Designing a minibinder against a TNT domain-containing protein

The binder covers a surface of loops, strands and helices on a TNT domain-containing protein from Enterobacterales, where aromatic side chains lie among charged ones. All structures and binding effects described here are computed, not measured.

Target sequence: MLEQFMGEGAWPPNRGFVKATRTTLQPGTLVDRYGGWIDEKGFYDSGTFISPVGSSFEGRALQSSTLDKPYSIYEVLKPLPVDTGPAIPWFGQPGYGTQHETFLKNDKLIEKGYLRKV

Starting binder, 93 residues: NKKLELIKEAIDLLKELSPSGDDPIDAVIDKLEDAYKRLKNPGYDGDDEKQSAADLVDFAYRVAVENKDIFIKPNKKIYDIIKKLIKELKKLN

Predicted starting complex, target first:
Amino acid sequence: MLEQFMGEGAWPPNRGFVKATRTTLQPGTLVDRYGGWIDEKGFYDSGTFISPVGSSFEGRALQSSTLDKPYSIYEVLKPLPVDTGPAIPWFGQPGYGTQHETFLKNDKLIEKGYLRKV
Amino acid sequence: NKKLELIKEAIDLLKELSPSGDDPIDAVIDKLEDAYKRLKNPGYDGDDEKQSAADLVDFAYRVAVENKDIFIKPNKKIYDIIKKLIKELKKLN
Repeated sequence: MLEQFMGEGAWPPNRGFVKATRTTLQPGTLVDRYGGWIDEKGFYDSGTFISPVGSSFEGRALQSSTLDKPYSIYEVLKPLPVDTGPAIPWFGQPGYGTQHETFLKNDKLIEKGYLRKV
Repeated sequence: NKKLELIKEAIDLLKELSPSGDDPIDAVIDKLEDAYKRLKNPGYDGDDEKQSAADLVDFAYRVAVENKDIFIKPNKKIYDIIKKLIKELKKLN
């Protein structure tokens, strides 16, 4: 689809980070995300990118179609290592909002007690 | 497809090595499964909208190198497959 249509250059370099640094989100931190899907069994989220709660959509530098996906808020329950930094402008969006990349899918982070869905 | 076969083989070996999920092995399996889906279904964008298939496999390689006792000592074949995948994915892109 995107990669097929535009080649490898369709994805931002450096996983979308202007500059990624390692940090740890502390318990009580609220993050949000547009992503995942809903079916008859409930809600699912297999993504690894989250943002500080309330971050502008345009600052996340995501495909505009992502806005149509479910919106979720998560609370960090135990220290969660992430890569963090400003998003490279991409997909026609201005970027520079803070993005965090987790080490496991959000559903697995919930299963393992790092996150809960608010 | 040779890339798809290599990814599938690596996933199968990892699941047999640690079926109940140590965090480093889970992380590698998750990334390889997404890479597999992207390569098998060109229209699949998944939930990781910022990572190419090559980025996902590169993550798996870095985790394997950082955790040699879990990946390399018990089964060097997994490490060799991941290295070959990186080479194949970067050669095509």

Each variant is made from the working design, the best so far, and compared with it. Target residues are labelled as such; the rest are the binder's.

Problem: Does D47Y+K50L cost any binding?

Solution: Yes, predicted binding falls. In the binder's loop, D47 forms a salt bridge with target R33, while K50 hydrogen-bonds to target Q99 and the backbone of target R60 and A61. The variant cannot be placed reliably, and neither swap can be blamed alone.

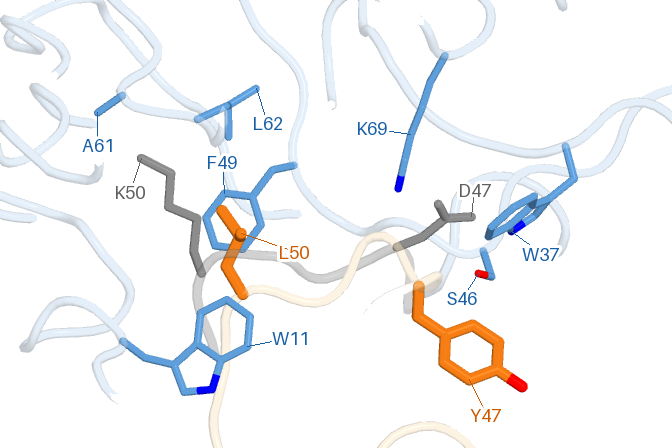
D47Y+K50L near target S46, F49 and L62, with old side chains gray, new ones orange and target residues blue. In every panel, a dashed line is a polar contact in that particular model; the text goes by what most predictions agree on, which may be fewer bonds.

Problem: A colleague thinks K50E+R62I binds more poorly than the working design. Does it?

Solution: Yes, it is predicted to. R62I removes a helix 3 charge near the similarly positive target R15, while K50E puts an acid where lysine donates hydrogen bonds. Backbone oxygens may disfavor that acid, but the paired swaps and an uncertain placement leave the cause open.

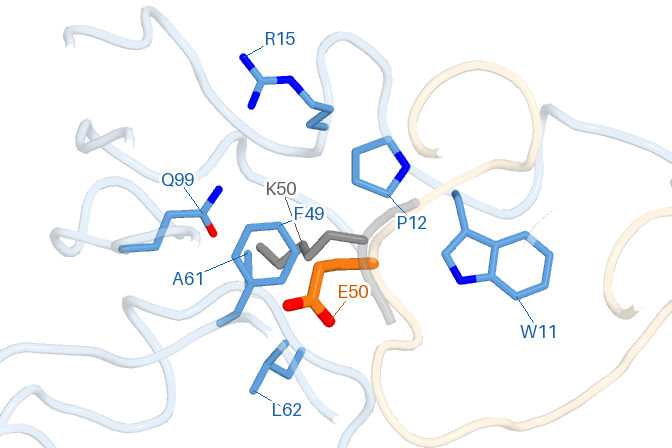
K50E with target F49, A61, L62 and Q99.

Problem: Estimate whether K50N improves, impairs or maintains binding.

Solution: It likely maintains binding, and K50 stays. The shorter asparagine touches target L62 but loses lysine's hydrogen bonds and its contact with target F49. New contacts elsewhere, including a salt bridge from D48 to target R33, may compensate.

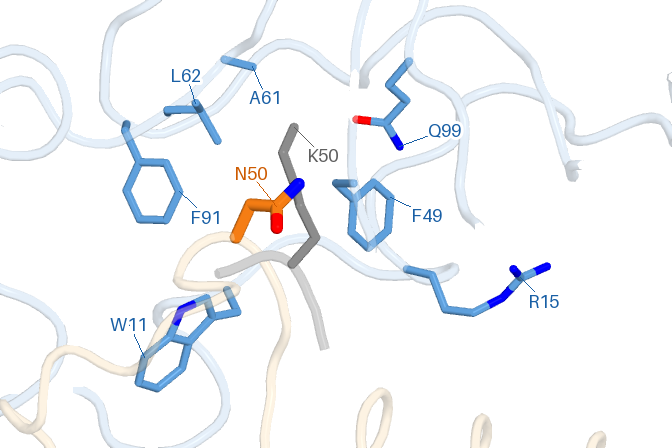
K50N with target F49, L62 and Q99.

Problem: Does D48M cost any binding?

Solution: No, predicted binding rises, and D48M joins the working design. The loop aspartate lies against target G47 and T48 and hydrogen-bonds to the latter, whereas methionine finds no lasting partner. The benefit may be indirect, since A27 now meets target F103 and D30 bonds to the backbone of target K105, although D47 and E49 lose some contacts.

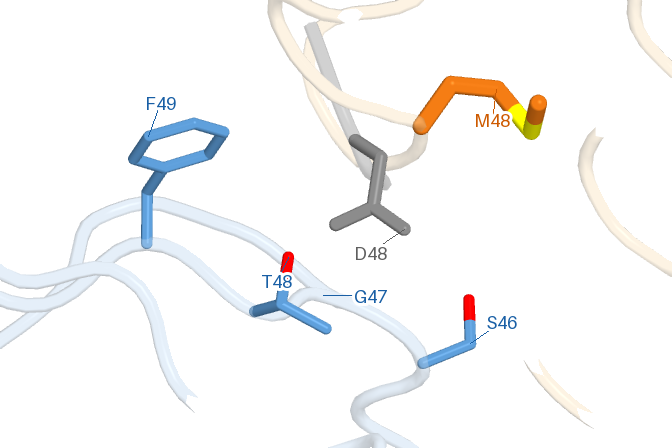
D48M with target G47, T48 and F49.

Problem: Is it true that D30E+Q51N weakens binding?

Solution: No, modelled binding is stronger, and both swaps are kept. On helix 2, the longer E30 gives up a salt bridge with target K108, reaches target L104 and still holds target K105. In the loop, N51 keeps glutamine's contact with target F49 and hydrogen bond to target E101. Either swap could supply the gain.

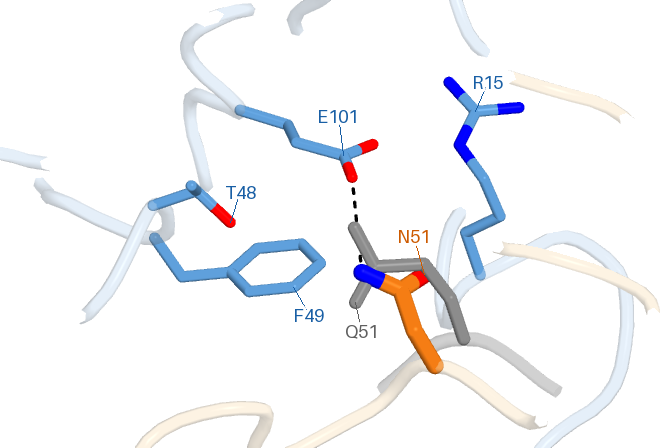
Q51N with target F49 and E101.

Problem: Estimate how K50L+F59M affects binding.

Solution: It likely impairs binding severely. Leucine still fits against target P12, F49 and L62 but cannot supply lysine's hydrogen bonds. On helix 3, methionine touches target R15 in place of the ring's partners, target E101 and F103. Both losses may contribute.

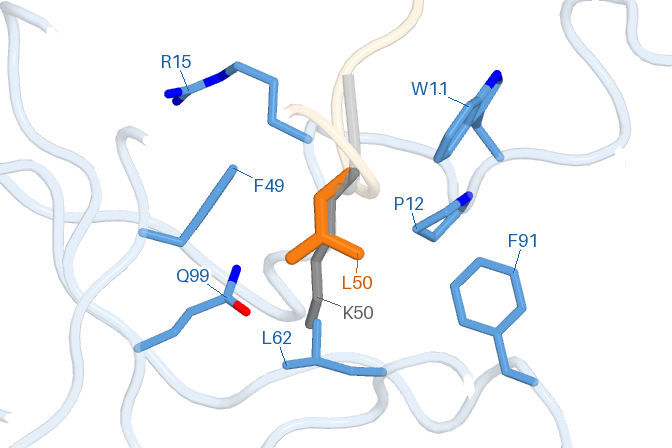
K50L with target P12, F49 and L62.

Problem: Is there a binding cost to D23T?

Solution: Yes, a large one is predicted. On helix 2, D23 forms a salt bridge with target K112 and a hydrogen bond with target Y114. Threonine retains only the contact with target F103, and other contacts lapse, which suggests that the carboxylate anchors this end of the helix.

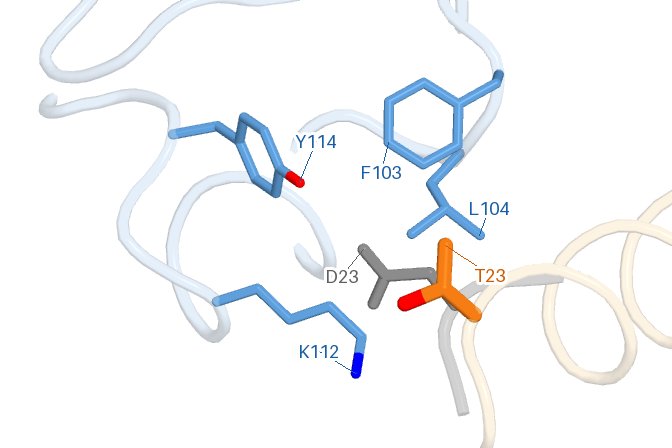
D23T with target F103, K112 and Y114.

Problem: A colleague expects E30R to bind more poorly. Do you agree?

Solution: Yes, computed binding is far weaker. E30 rests against target L104 and K105, while the arginine variant has no dependable bound arrangement. Repulsion from target K105 and K108 is a plausible cause.

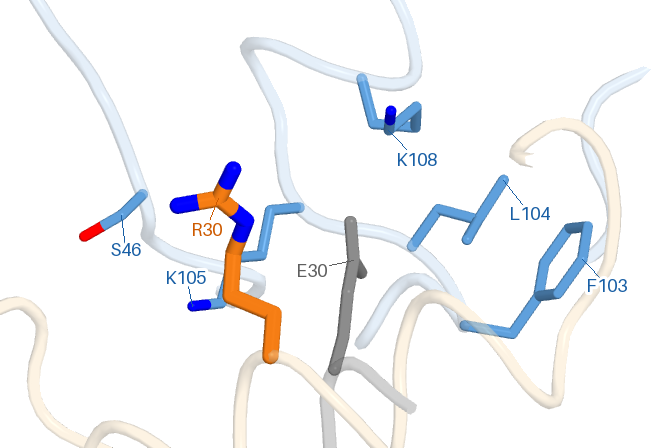
E30R laid onto the earlier design's pose, with target L104, K105 and K108.

Problem: Would A27L improve, impair or maintain binding?

Solution: It likely impairs binding greatly. Both side chains touch target F103 and L104 from helix 2, but with leucine, D23 loses its close fit against target F103 and K112, and G21 loses a backbone hydrogen bond to target K112. The extra bulk may push these neighbors away.

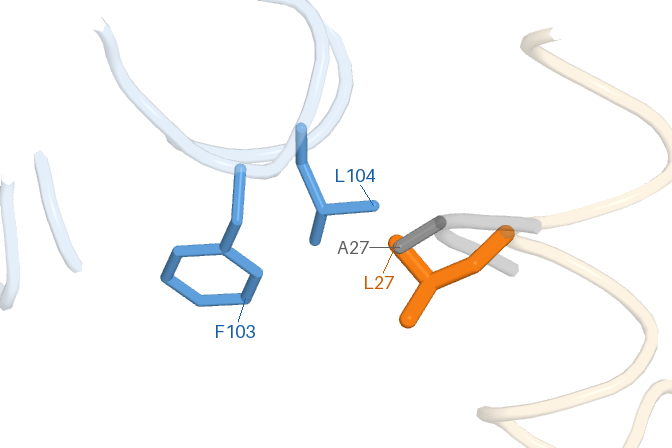
A27L with target F103 and L104.

Problem: Does K50Y+S52L cost any binding?

Solution: Yes, predicted binding drops sharply. In the loop, K50 lies among target P12, F49, L62 and Q99, and S52 touches target W11. Bulkier replacements may crowd the site, but the variant's position is too uncertain to show this.

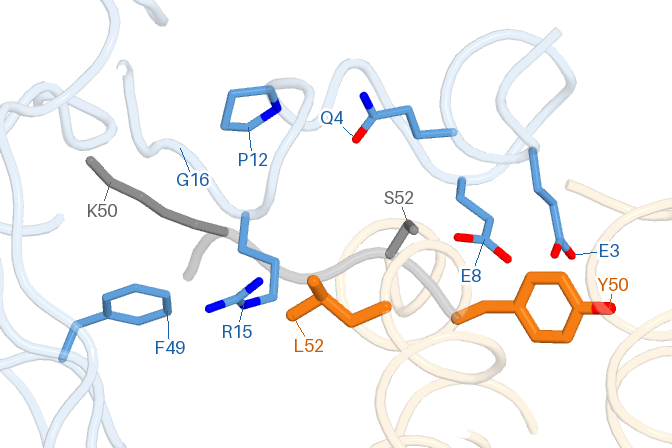
K50Y+S52L laid onto the earlier design's pose, with target P12, R15 and F49.

Problem: Is it true that K31W binds more poorly than the working design?

Solution: Yes, far more poorly in the prediction. K31, on helix 2, hydrogen-bonds to the backbone of target F103. Tryptophan instead leans on target T48 and K105, while D23 and A27 lose touch with target F103 and D23 loses its bond to target Y114. The large ring may displace the helix.

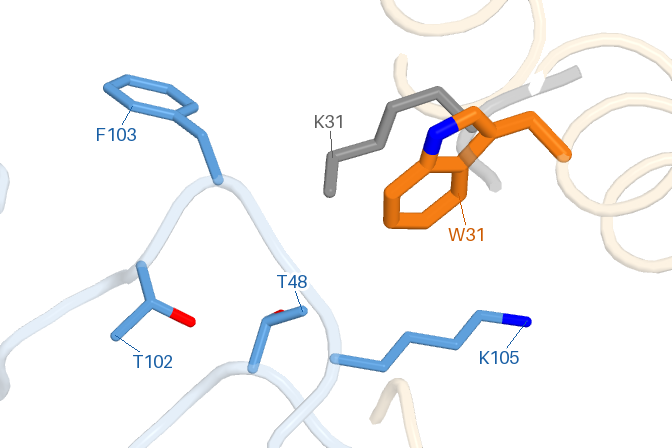
K31W with target T48, F103 and K105.

Problem: Estimate the effect of L39F on binding.

Solution: Binding is likely maintained, and the swap is not kept. L39, on helix 2, only grazes target E8, and phenylalanine makes no consistent contact, so the ring seems to add nothing to the interface.

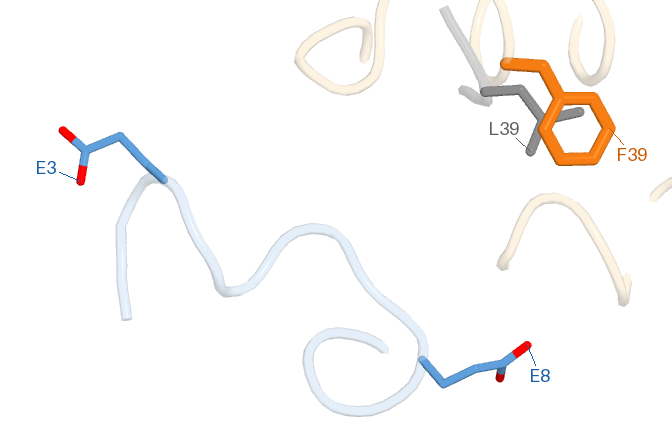
L39F with target E3 and E8.

Problem: Does F59Y cost any binding?

Solution: No, it gains predicted binding and is carried forward. Tyrosine sits against target E101 and F103 just as phenylalanine does. Its hydroxyl may suit the partly polar surroundings, but no new contact explains the gain.

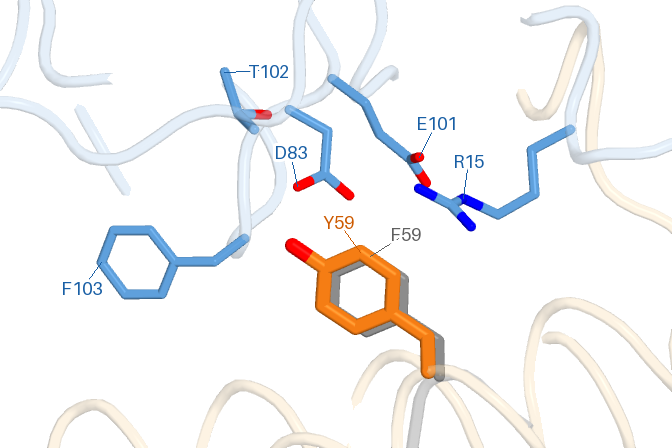
F59Y with target R15, E101 and F103.

Problem: A colleague suspects that K50Q weakens binding. Is that so?

Solution: Yes, modelled binding is weaker. Glutamine touches target P12 and L62 without making lysine's hydrogen bonds, and N51 loses its bond to target E101. Since asparagine is tolerated in the starting design, the cost of losing lysine may depend on both the replacement and the surrounding loop.

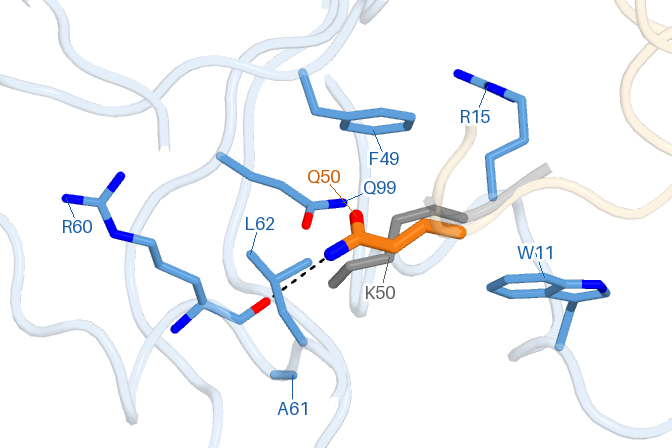
K50Q with target R60, A61, L62 and Q99.

Problem: Estimate whether D22E improves, impairs or maintains binding.

Solution: It likely maintains binding, and D22 stays. This loop aspartate only brushes target K112, and glutamate keeps the charge without settling on any partner.

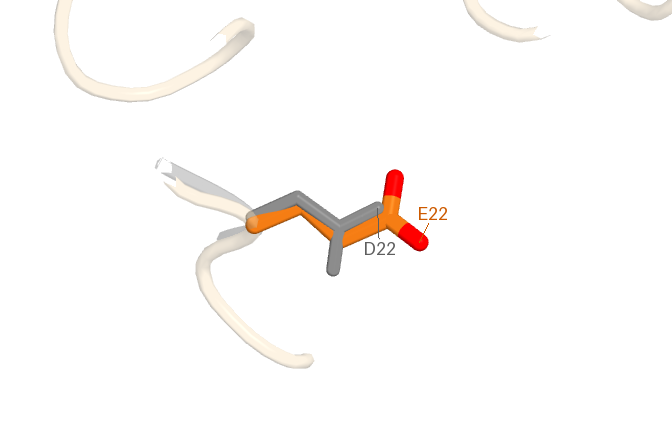
D22E, with no target residue near enough to draw.

Problem: Is any binding lost with L39I?

Solution: No, predicted binding improves, and the swap is kept. Neither side chain contacts the target steadily from this helix 2 position, so the contacts leave the gain unexplained.

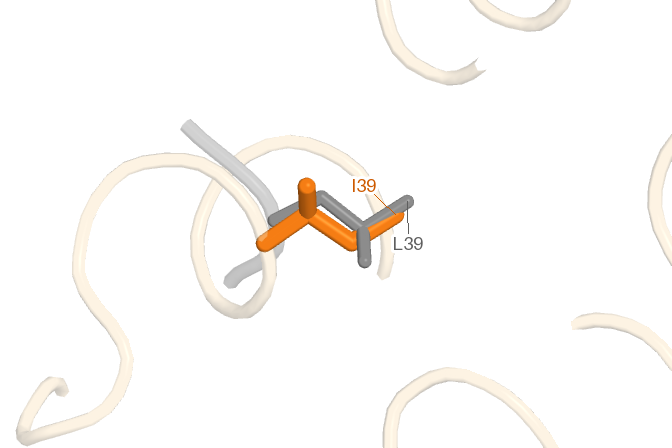
L39I, with no target residue near enough to draw.

The best design overall carries D30E+L39I+D48M+Q51N+F59Y. It is predicted to bind far better than the start, and its interface is modelled with confidence.

Final sequence: NKKLELIKEAIDLLKELSPSGDDPIDAVIEKLEDAYKRIKNPGYDGDMEKNSAADLVDYAYRVAVENKDIFIKPNKKIYDIIKKLIKELKKLN

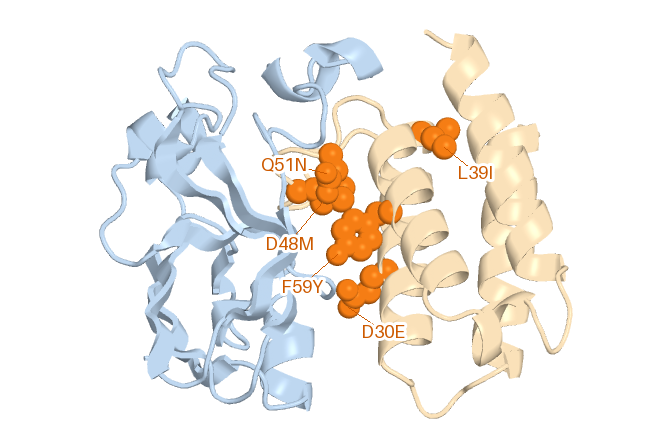
The final complex, with the target pale blue, the binder pale orange and side chains that differ from the start as orange spheres.

Along helix 2, the predictions favor acids facing the target's lysines: D23 for target K112 and Y114, and E30 for target L104 and K105. They also favor a small A27 against target F103. In the loop, they favor an acidic D47 beside target R33, K50 reaching past target F49 and L62 to donate hydrogen bonds, and an amide at 51 for target E101. On helix 3, they prefer tyrosine at 59, against target R15 and E101. M48 and I39 help without steady contacts of their own.

The predictions argue against removing the acid at 23, placing a positive charge at 30, or adding bulk at 27 or 31. No variant that replaces K50 is predicted to bind better than the design it comes from.